User: The target is YxiS from Aneurinibacillus: MKEKKKVLEQKVTEIYKQDTNAMVLVFAQWCINHGLDPVSVYEEAYPEQTIPVELKSMLALTVPKEEAGDIALEMLMNVLLAFDNECLAAVVQQKAEAIKKR

The starting nanobody, numbered sequentially along its chain, is: EVQLLESGGGEVQPGGSLRLSCAASGFTKNFLFKSWYRQAPGKQREWVSTILKSLGAVYAESVKGRFTISRDNAKNTLYLQMSSLRAEDTAVYYCAKLPLGADYSDPEFGFYWGQGTLVTVKP

The predicted pose of the binder on its target:
């Protein structure tokens, strides 16, 4: 019983971590697609935090805009909020609005 | 080799229902982020819905309550159940896959898009 519960908890944790990494990659790629530095955007949202290892790792996986295709702002916003990243979502929205005003 | 192929589009009356499918071939792994997008004539492609492995699904406001995204991991297939269809839902619907995790050595790593399936809701 305890061993089956521990294995299940490990699987759920790994799935959540995989989703978290995917979210971070999508965020970073959205920034790249719009000529933004993902580190700078993250620091604006969380000025008292160090840059997470996940963000550094996902930056290495980003590609030029032409290879990634369209990453919709509404999708990114909903995913960020699903992971409770309200501050980051707010900064992303501010940046997107600034891009459209140009 | 690796492909996403949409099917299930067609013509329906307003208020009707359709179920779209996205079959993944040439892939050996299920991807965490699977999404539906759509593009109406003369408009930009817009996001419809995304399914997350750990957190369920998120939807664009324009389809919330009418569309349901789901997946069958055994078949590596993504579904979009569309109900209460409206004329403004007329579009080519695309499925998309975002990269899985941090496994850089995976030959299936990358962003992938299907070719689309047409949904027409008659006025």
């Amino acid at each position: 019983m305890k061993e089956k519960k521990k294995v299940l908890e490990q699987k759920v944790t790994e799935i959540y971590k995989q989703d978290t990494n995917a979210m971070v990659l999508v965020f970073a790629q959205w920034c790249i697609n719009h000529g933004l530095d993902p580190v700078s955007v993250y620091e604006e949202a969380y000025p008292e935090q160090t840059i997470p290892v996940e963000l550094k790792s996902m930056l290495a996986l980003t590609v030029p805009k032409e290879e990634a295709g369209d990453i919709a702002l509404e999708m990114l916003m909903n995913v960020l909020l699903a992971f409770d990243n309200e501050c980051l979502a707010a900064v992303v929205q501010q940046k997107a609005e600034a891009i459209k005003k140009r | 080799e690796v492909q996403l192929l949409e099917s299930g589009g067609g013509e329906v009356q307003p208020g009707g229902s359709l179920r779209l499918s996205c079959a993944a071939s040439g892939f050996t792994k299920n991807f965490l982020f699977k999404s539906w997008y759509r593009q109406a004539p003369g408009k930009q492609r817009e996001w419809v819905s995304t399914i997350l492995k750990s957190l369920g699904a998120v939807y664009a406001e324009s389809v919330k309550g009418r569309f349901t995204i789901s997946r069958d991991n055994a078949k590596n297939t993504l579904y979009l159940q569309m109900s209460s269809l409206r004329a403004e839902d007329t579009a080519v619907y695309y499925c998309a896959k975002l990269p899985l995790g941090a496994d850089y050595s995976d030959p299936e790593f990358g962003f992938y898009w299907g070719q689309g399936t047409l949904v027409t809701v008659k006025p």

All structures and binding effects here are predicted, not measured.

What does K to G at position 53 of the binder do?

Reply: In CDR2, K53 rests against target I15, and its backbone hydrogen-bonds to target D19. The substitution is expected to reduce affinity. The mutant has no reliable pose, though lost packing or a looser loop could be responsible. The starting design remains the current lead.

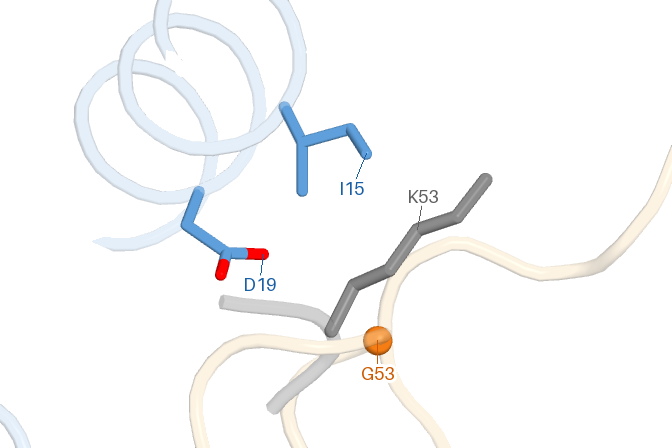
K to G at position 53 is overlaid on the earlier pose, with the old residue gray, the new one orange, and target I15 and D19 blue. The close-ups each come from a single predicted structure, whose polar contacts are dashed; some don't hold up in repeat predictions, and the text doesn't count them.

User: What about E to R at position 108?

Reply: E108, in CDR3, has no stable contact with the target. Arginine is expected to enhance affinity greatly, and this mutant becomes the current lead. R108 lies against target V63 and forms a salt bridge with target E67, so reversing the charge probably turns repulsion into attraction. Binder F109 also gains contacts with target Q29 and A68, and trades packing against target L61 for a backbone hydrogen bond.

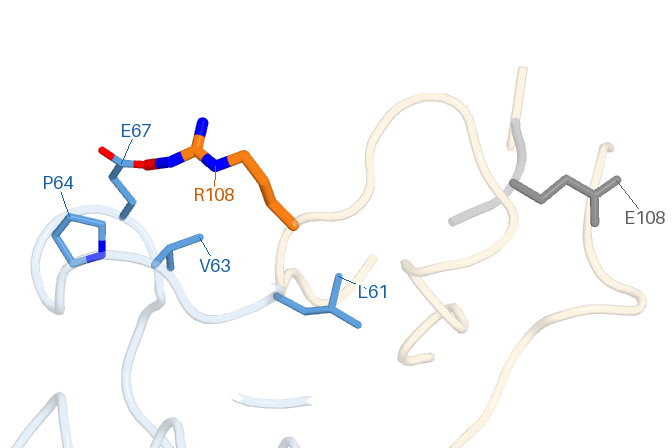
E to R at position 108 is shown in the new pose with target L61, V63, P64 and E67.

User: And L to D at position 52?

Reply: L52, in CDR2, touches target F83. Aspartate is predicted to be strongly deleterious. No dependable pose emerges, but a charge probably suits this aromatic surface poorly.

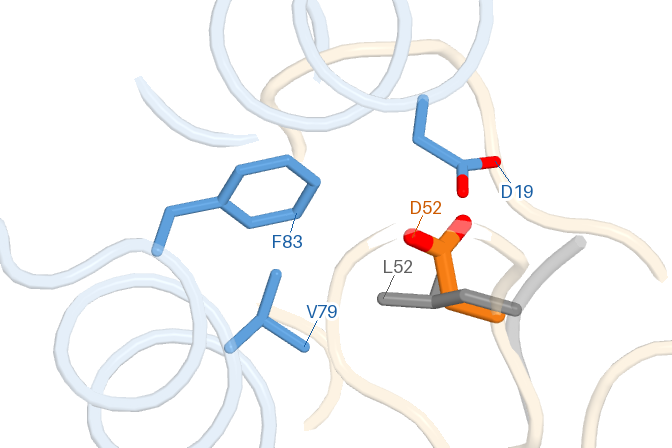
L to D at position 52 is overlaid on the earlier pose near target D19, V79 and F83.

User: How about S to G at position 54 with F to A at position 109?

Reply: S54, in CDR2, touches target I15 and Y16 and hydrogen-bonds to D19 through both backbone and side chain. F109, in CDR3, nestles among target L25, V26, Q29, V63, A68 and I71. The pair is expected to hurt badly. The binder cannot be placed confidently, and this mutant alone cannot separate the two effects.

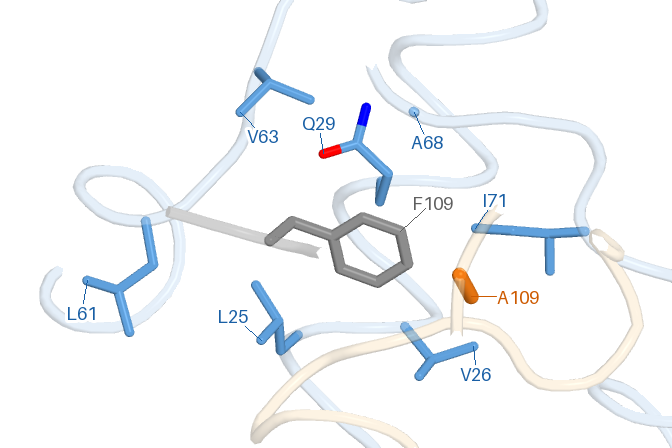
F to A at position 109 is overlaid on the earlier pose among target L25, V26, Q29 and I71.

User: What about F to A at position 109 alone?

Reply: F109 fills that mostly hydrophobic pocket while its backbone bonds to target L61. A large loss of affinity is predicted. Alanine only grazes target V63, suggesting that the ring is an anchor whose removal could explain the previous result.

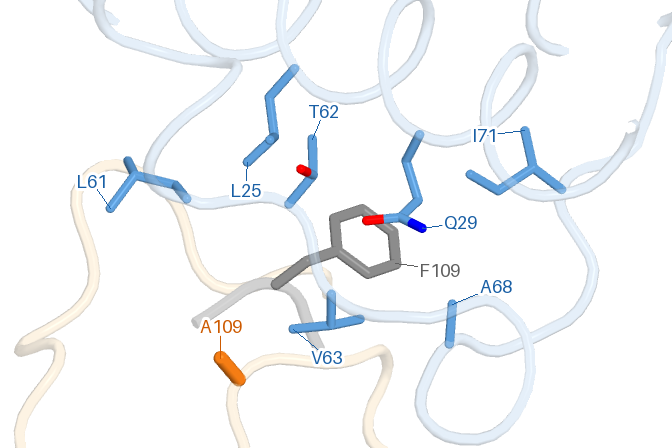
F to A at position 109 appears with target L25, Q29, V63 and I71.

User: And K to G at position 53 with F to V at position 109?

Reply: Here K53 touches target I15 and hydrogen-bonds to Q18 and D19, while binder F109 occupies its pocket. Together the substitutions are expected to reduce affinity sharply. There is no trustworthy pose. Valine may be too short to replace the ring, though its effect is not isolated.

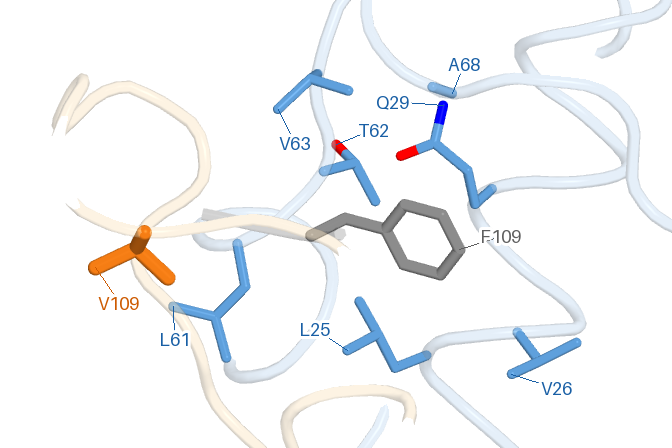
F to V at position 109 is overlaid on the earlier pose near target L25, V26, Q29 and V63.

User: What about K to G at position 53 with P to R at position 107?

Reply: K53 has those same contacts, and P107, in CDR3, just brushes target L61. This combination is expected to help, and both substitutions enter the current lead. G53 keeps only the backbone bond to target D19, and R107 hardly reaches L61, so the contacts do not explain the gain. Glycine alone is unfavorable in the starting design, but that background differs, so neither substitution earns sole credit.

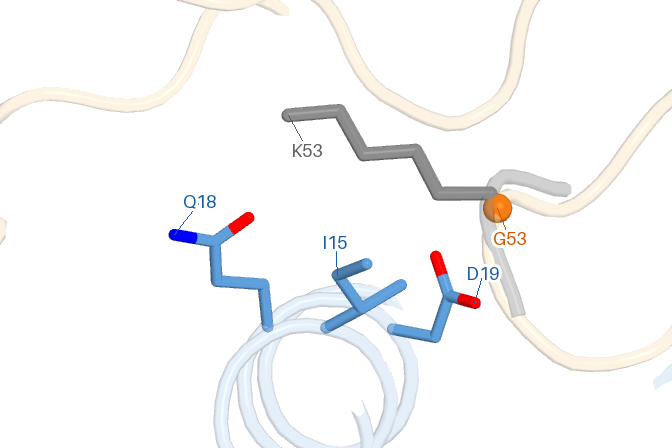
K to G at position 53 appears with target I15, Q18 and D19.

User: How does L to Y at position 55 fare?

Reply: L55, in CDR2, sits against target A82 and F83. Tyrosine is predicted to be highly deleterious. It reaches target Y16, D19 and F83, but the pose shifts, and binder F33, W47 and G53 lose their respective contacts with target M75, N78 and D19. The larger ring probably cannot fit without displacing the binder.

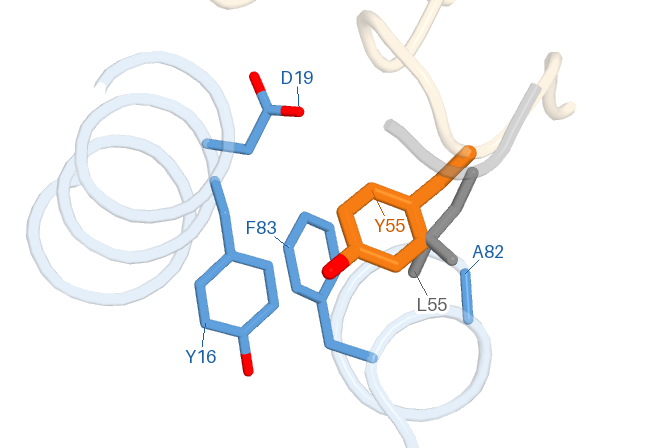
L to Y at position 55 is shown with target Y16, D19, A82 and F83.

User: And F to M at position 33 with S to A at position 54?

Reply: F33, in CDR1, contacts target A22, M23, V26, M75 and V79, while binder S54 bonds to target D19. The pair is predicted to be neutral and is not carried forward. M33 retains target A22, V26 and V79. A54 keeps its packing and backbone bond, and binder L55 gains a backbone bond to D19, perhaps offsetting the missing hydroxyl.

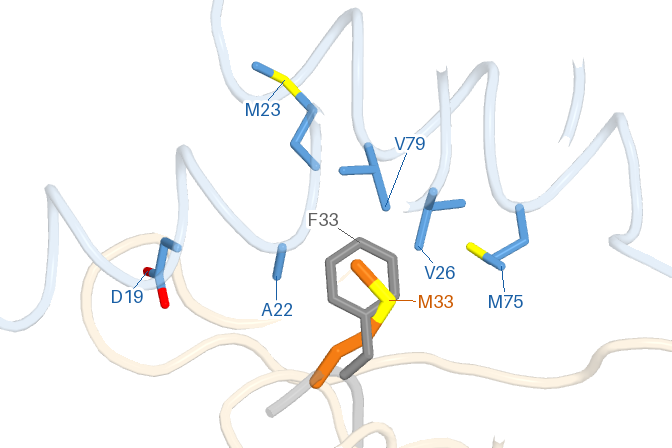
F to M at position 33 appears with target A22, M23, V26, M75 and V79.

User: What does F to K at position 109 do?

Reply: F109 spans the pocket between target L25 and I71. Lysine is expected to hurt severely. It finds no lasting contact, and binder R108 loses target V63. Burying a charge among these nonpolar residues is probably too costly.

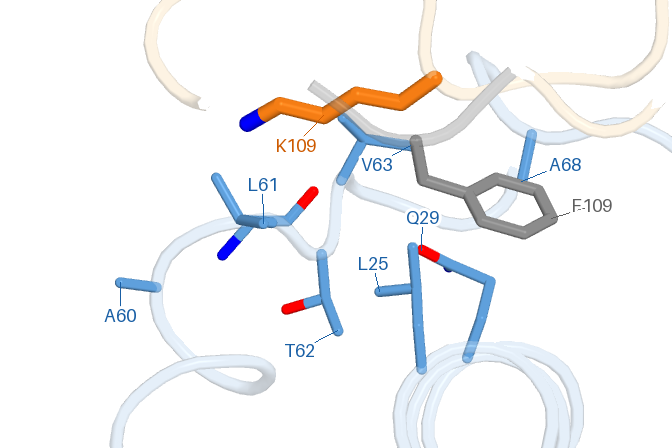
F to K at position 109 is shown with target L25, Q29, V63 and A68.

User: What about S to N at position 54?

Reply: S54 lies against target I15 and Y16 and bonds to D19. Affinity is predicted to fall steeply. Asparagine keeps only I15, and binder L55 loses target A82. Since alanine is tolerated alongside M33, size may matter more here than polarity.

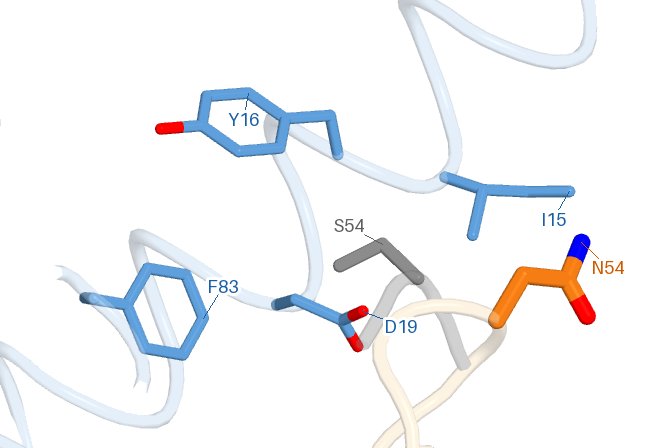
S to N at position 54 appears with target I15, Y16, D19 and F83.

User: And V to N at position 58?

Reply: Binder V58, in CDR2, leans on target N78. The substitution is predicted to be deleterious. Asparagine still touches N78, and binder L52 gains contact with target D19, so the cause is unclear. An amide may pay for shedding water without gaining a hydrogen bond.

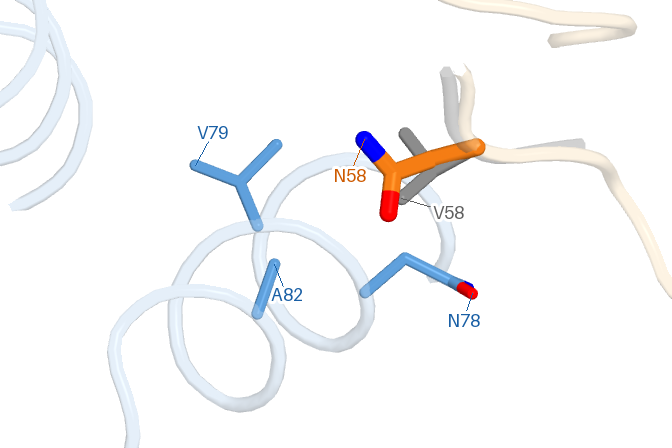
V to N at position 58 is shown with target N78, V79 and A82.

User: How about Y to H at position 59?

Reply: Y59, in CDR2, only skims target N78. Histidine is expected to reduce affinity. Its contact is equally marginal, leaving the loss unexplained.

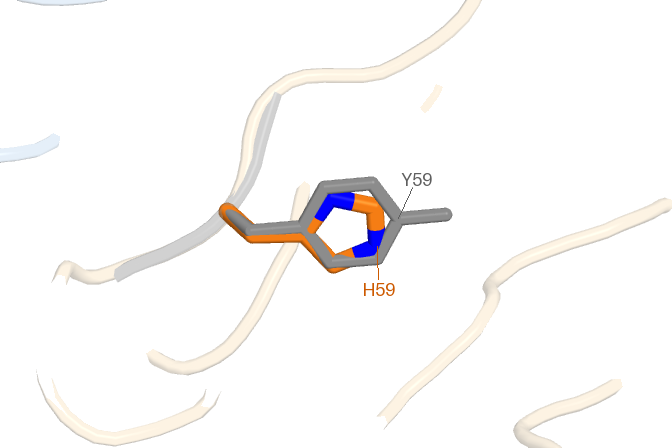
Y to H at position 59 is shown with no target residue close enough to draw.

User: What does R to V at position 108 do?

Reply: In the current lead, R108 touches target V63 but shows no steady salt bridge. Affinity is expected to stay about the same, and arginine is retained. Valine contacts target L61 and V63, suggesting that the earlier gain owes more to removing glutamate or adding packing than to positive charge.

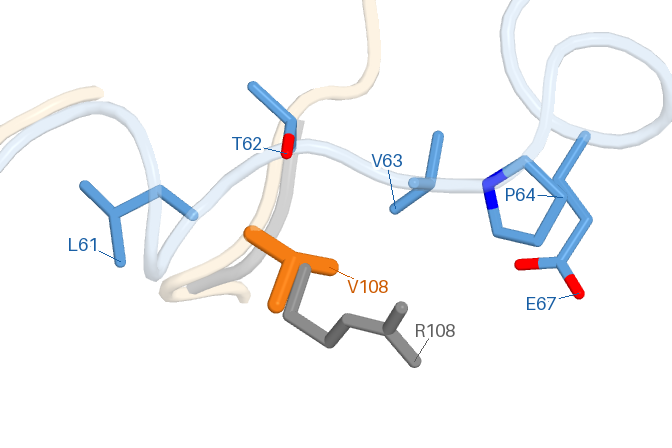
R to V at position 108 appears with target L61, V63 and E67.

User: And F to A at position 109 in this background?

Reply: F109 still holds its pocket and its backbone bond to target L61. Alanine is again predicted to be strongly deleterious. It touches only target V63, and binder F33 loses target M75. A methyl group probably leaves most of the pocket empty.

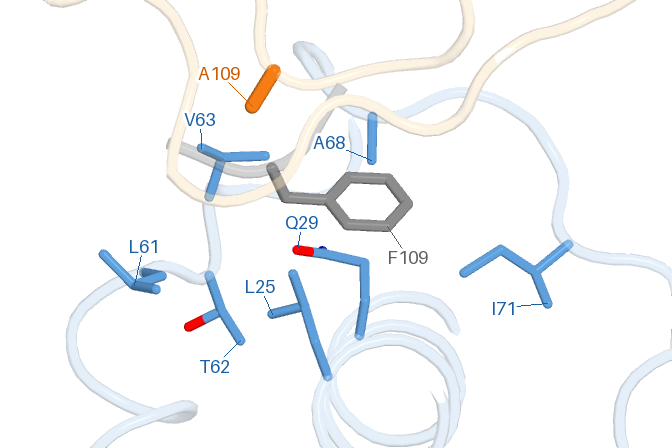
F to A at position 109 is shown with target L25, L61, V63 and I71.

User: What about R to Y at position 107?

Reply: R107 makes only glancing contact with target L61. Tyrosine is predicted to be beneficial and joins the current lead. It scarcely touches L61 either, so direct contacts give no explanation, though an effect on loop shape is possible.

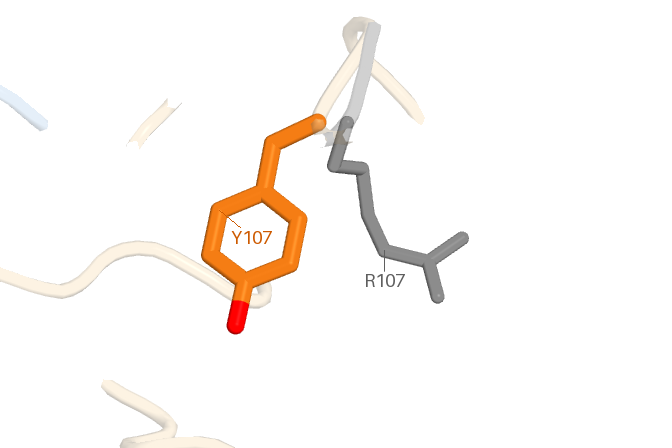
R to Y at position 107 appears with no target residue near enough to draw.

User: How does F to K at position 111 fare?

Reply: F111, in CDR3, rests on target M75. Lysine is expected to reduce affinity greatly. The mutant's pose is uncertain, but a charged side chain is probably a poor partner for methionine.

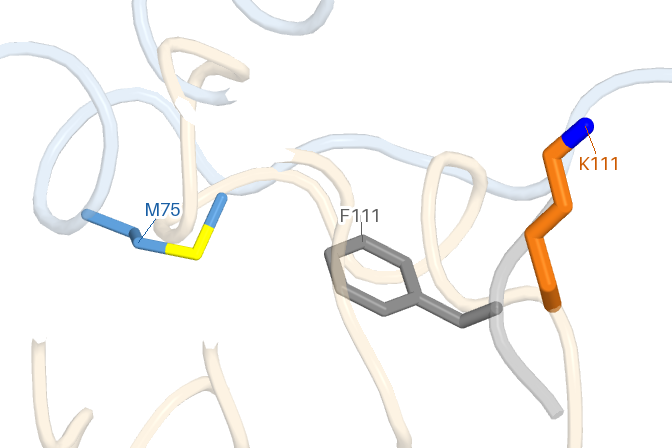
F to K at position 111 is overlaid on the earlier pose beside target M75.

User: And L to G at position 32 with F to A at position 109?

Reply: L32, in CDR1, touches target Q18, and binder F109 fills its pocket. The pair is expected to hurt. G32 has no stable contact, A109 keeps only target Q29, and binder Y104 and R108 lose contacts with target M58 and T62, respectively. Losing the ring probably contributes, while glycine's share is unknown.

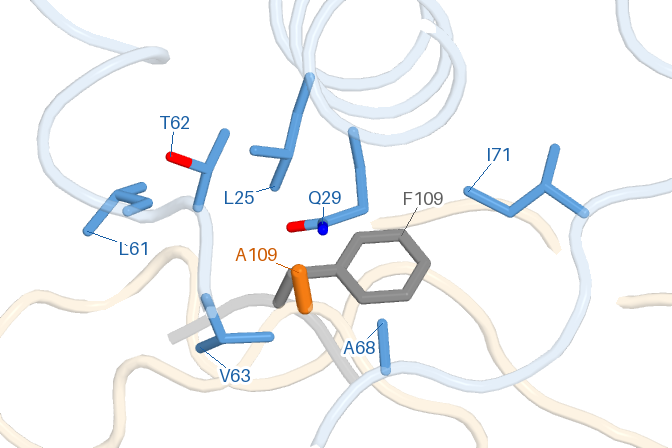
F to A at position 109 appears with target L25, Q29, T62 and I71.

User: Which design is best overall, and what does this target want?

Reply: The best predicted design is: EVQLLESGGGEVQPGGSLRLSCAASGFTKNFLFKSWYRQAPGKQREWVSTILGSLGAVYAESVKGRFTISRDNAKNTLYLQMSSLRAEDTAVYYCAKLPLGADYSDYRFGFYWGQGTLVTVKP

It carries G53, Y107 and R108, has a confidently modelled interface, and is expected to bind far better than the start.

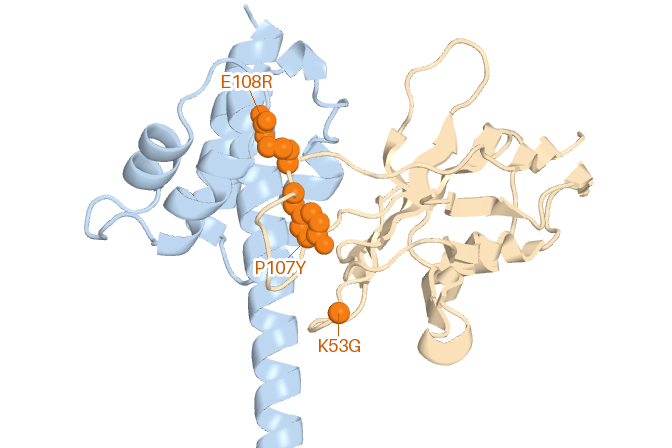
The final complex shows the target in pale blue and the binder in pale orange, with side chains that differ from the start as orange spheres.

The predictions favor phenylalanine at binder position 109, filling the pocket around target L25, V26 and I71, and at 111, against target M75. At 108, arginine or valine suits target V63. In CDR2, they favor leucines at 52 and 55 near target F83, valine at 58, and a small residue at 54 that preserves backbone bonding to target D19. Tyrosine is preferred at 59 and 107 for unclear reasons, and a large hydrophobic residue at 33 covers target A22, V26 and V79.

They disfavor shrinking position 109, lysine at 109 or 111, acidic residues at 52 or 108, and extra bulk at 54 or 55.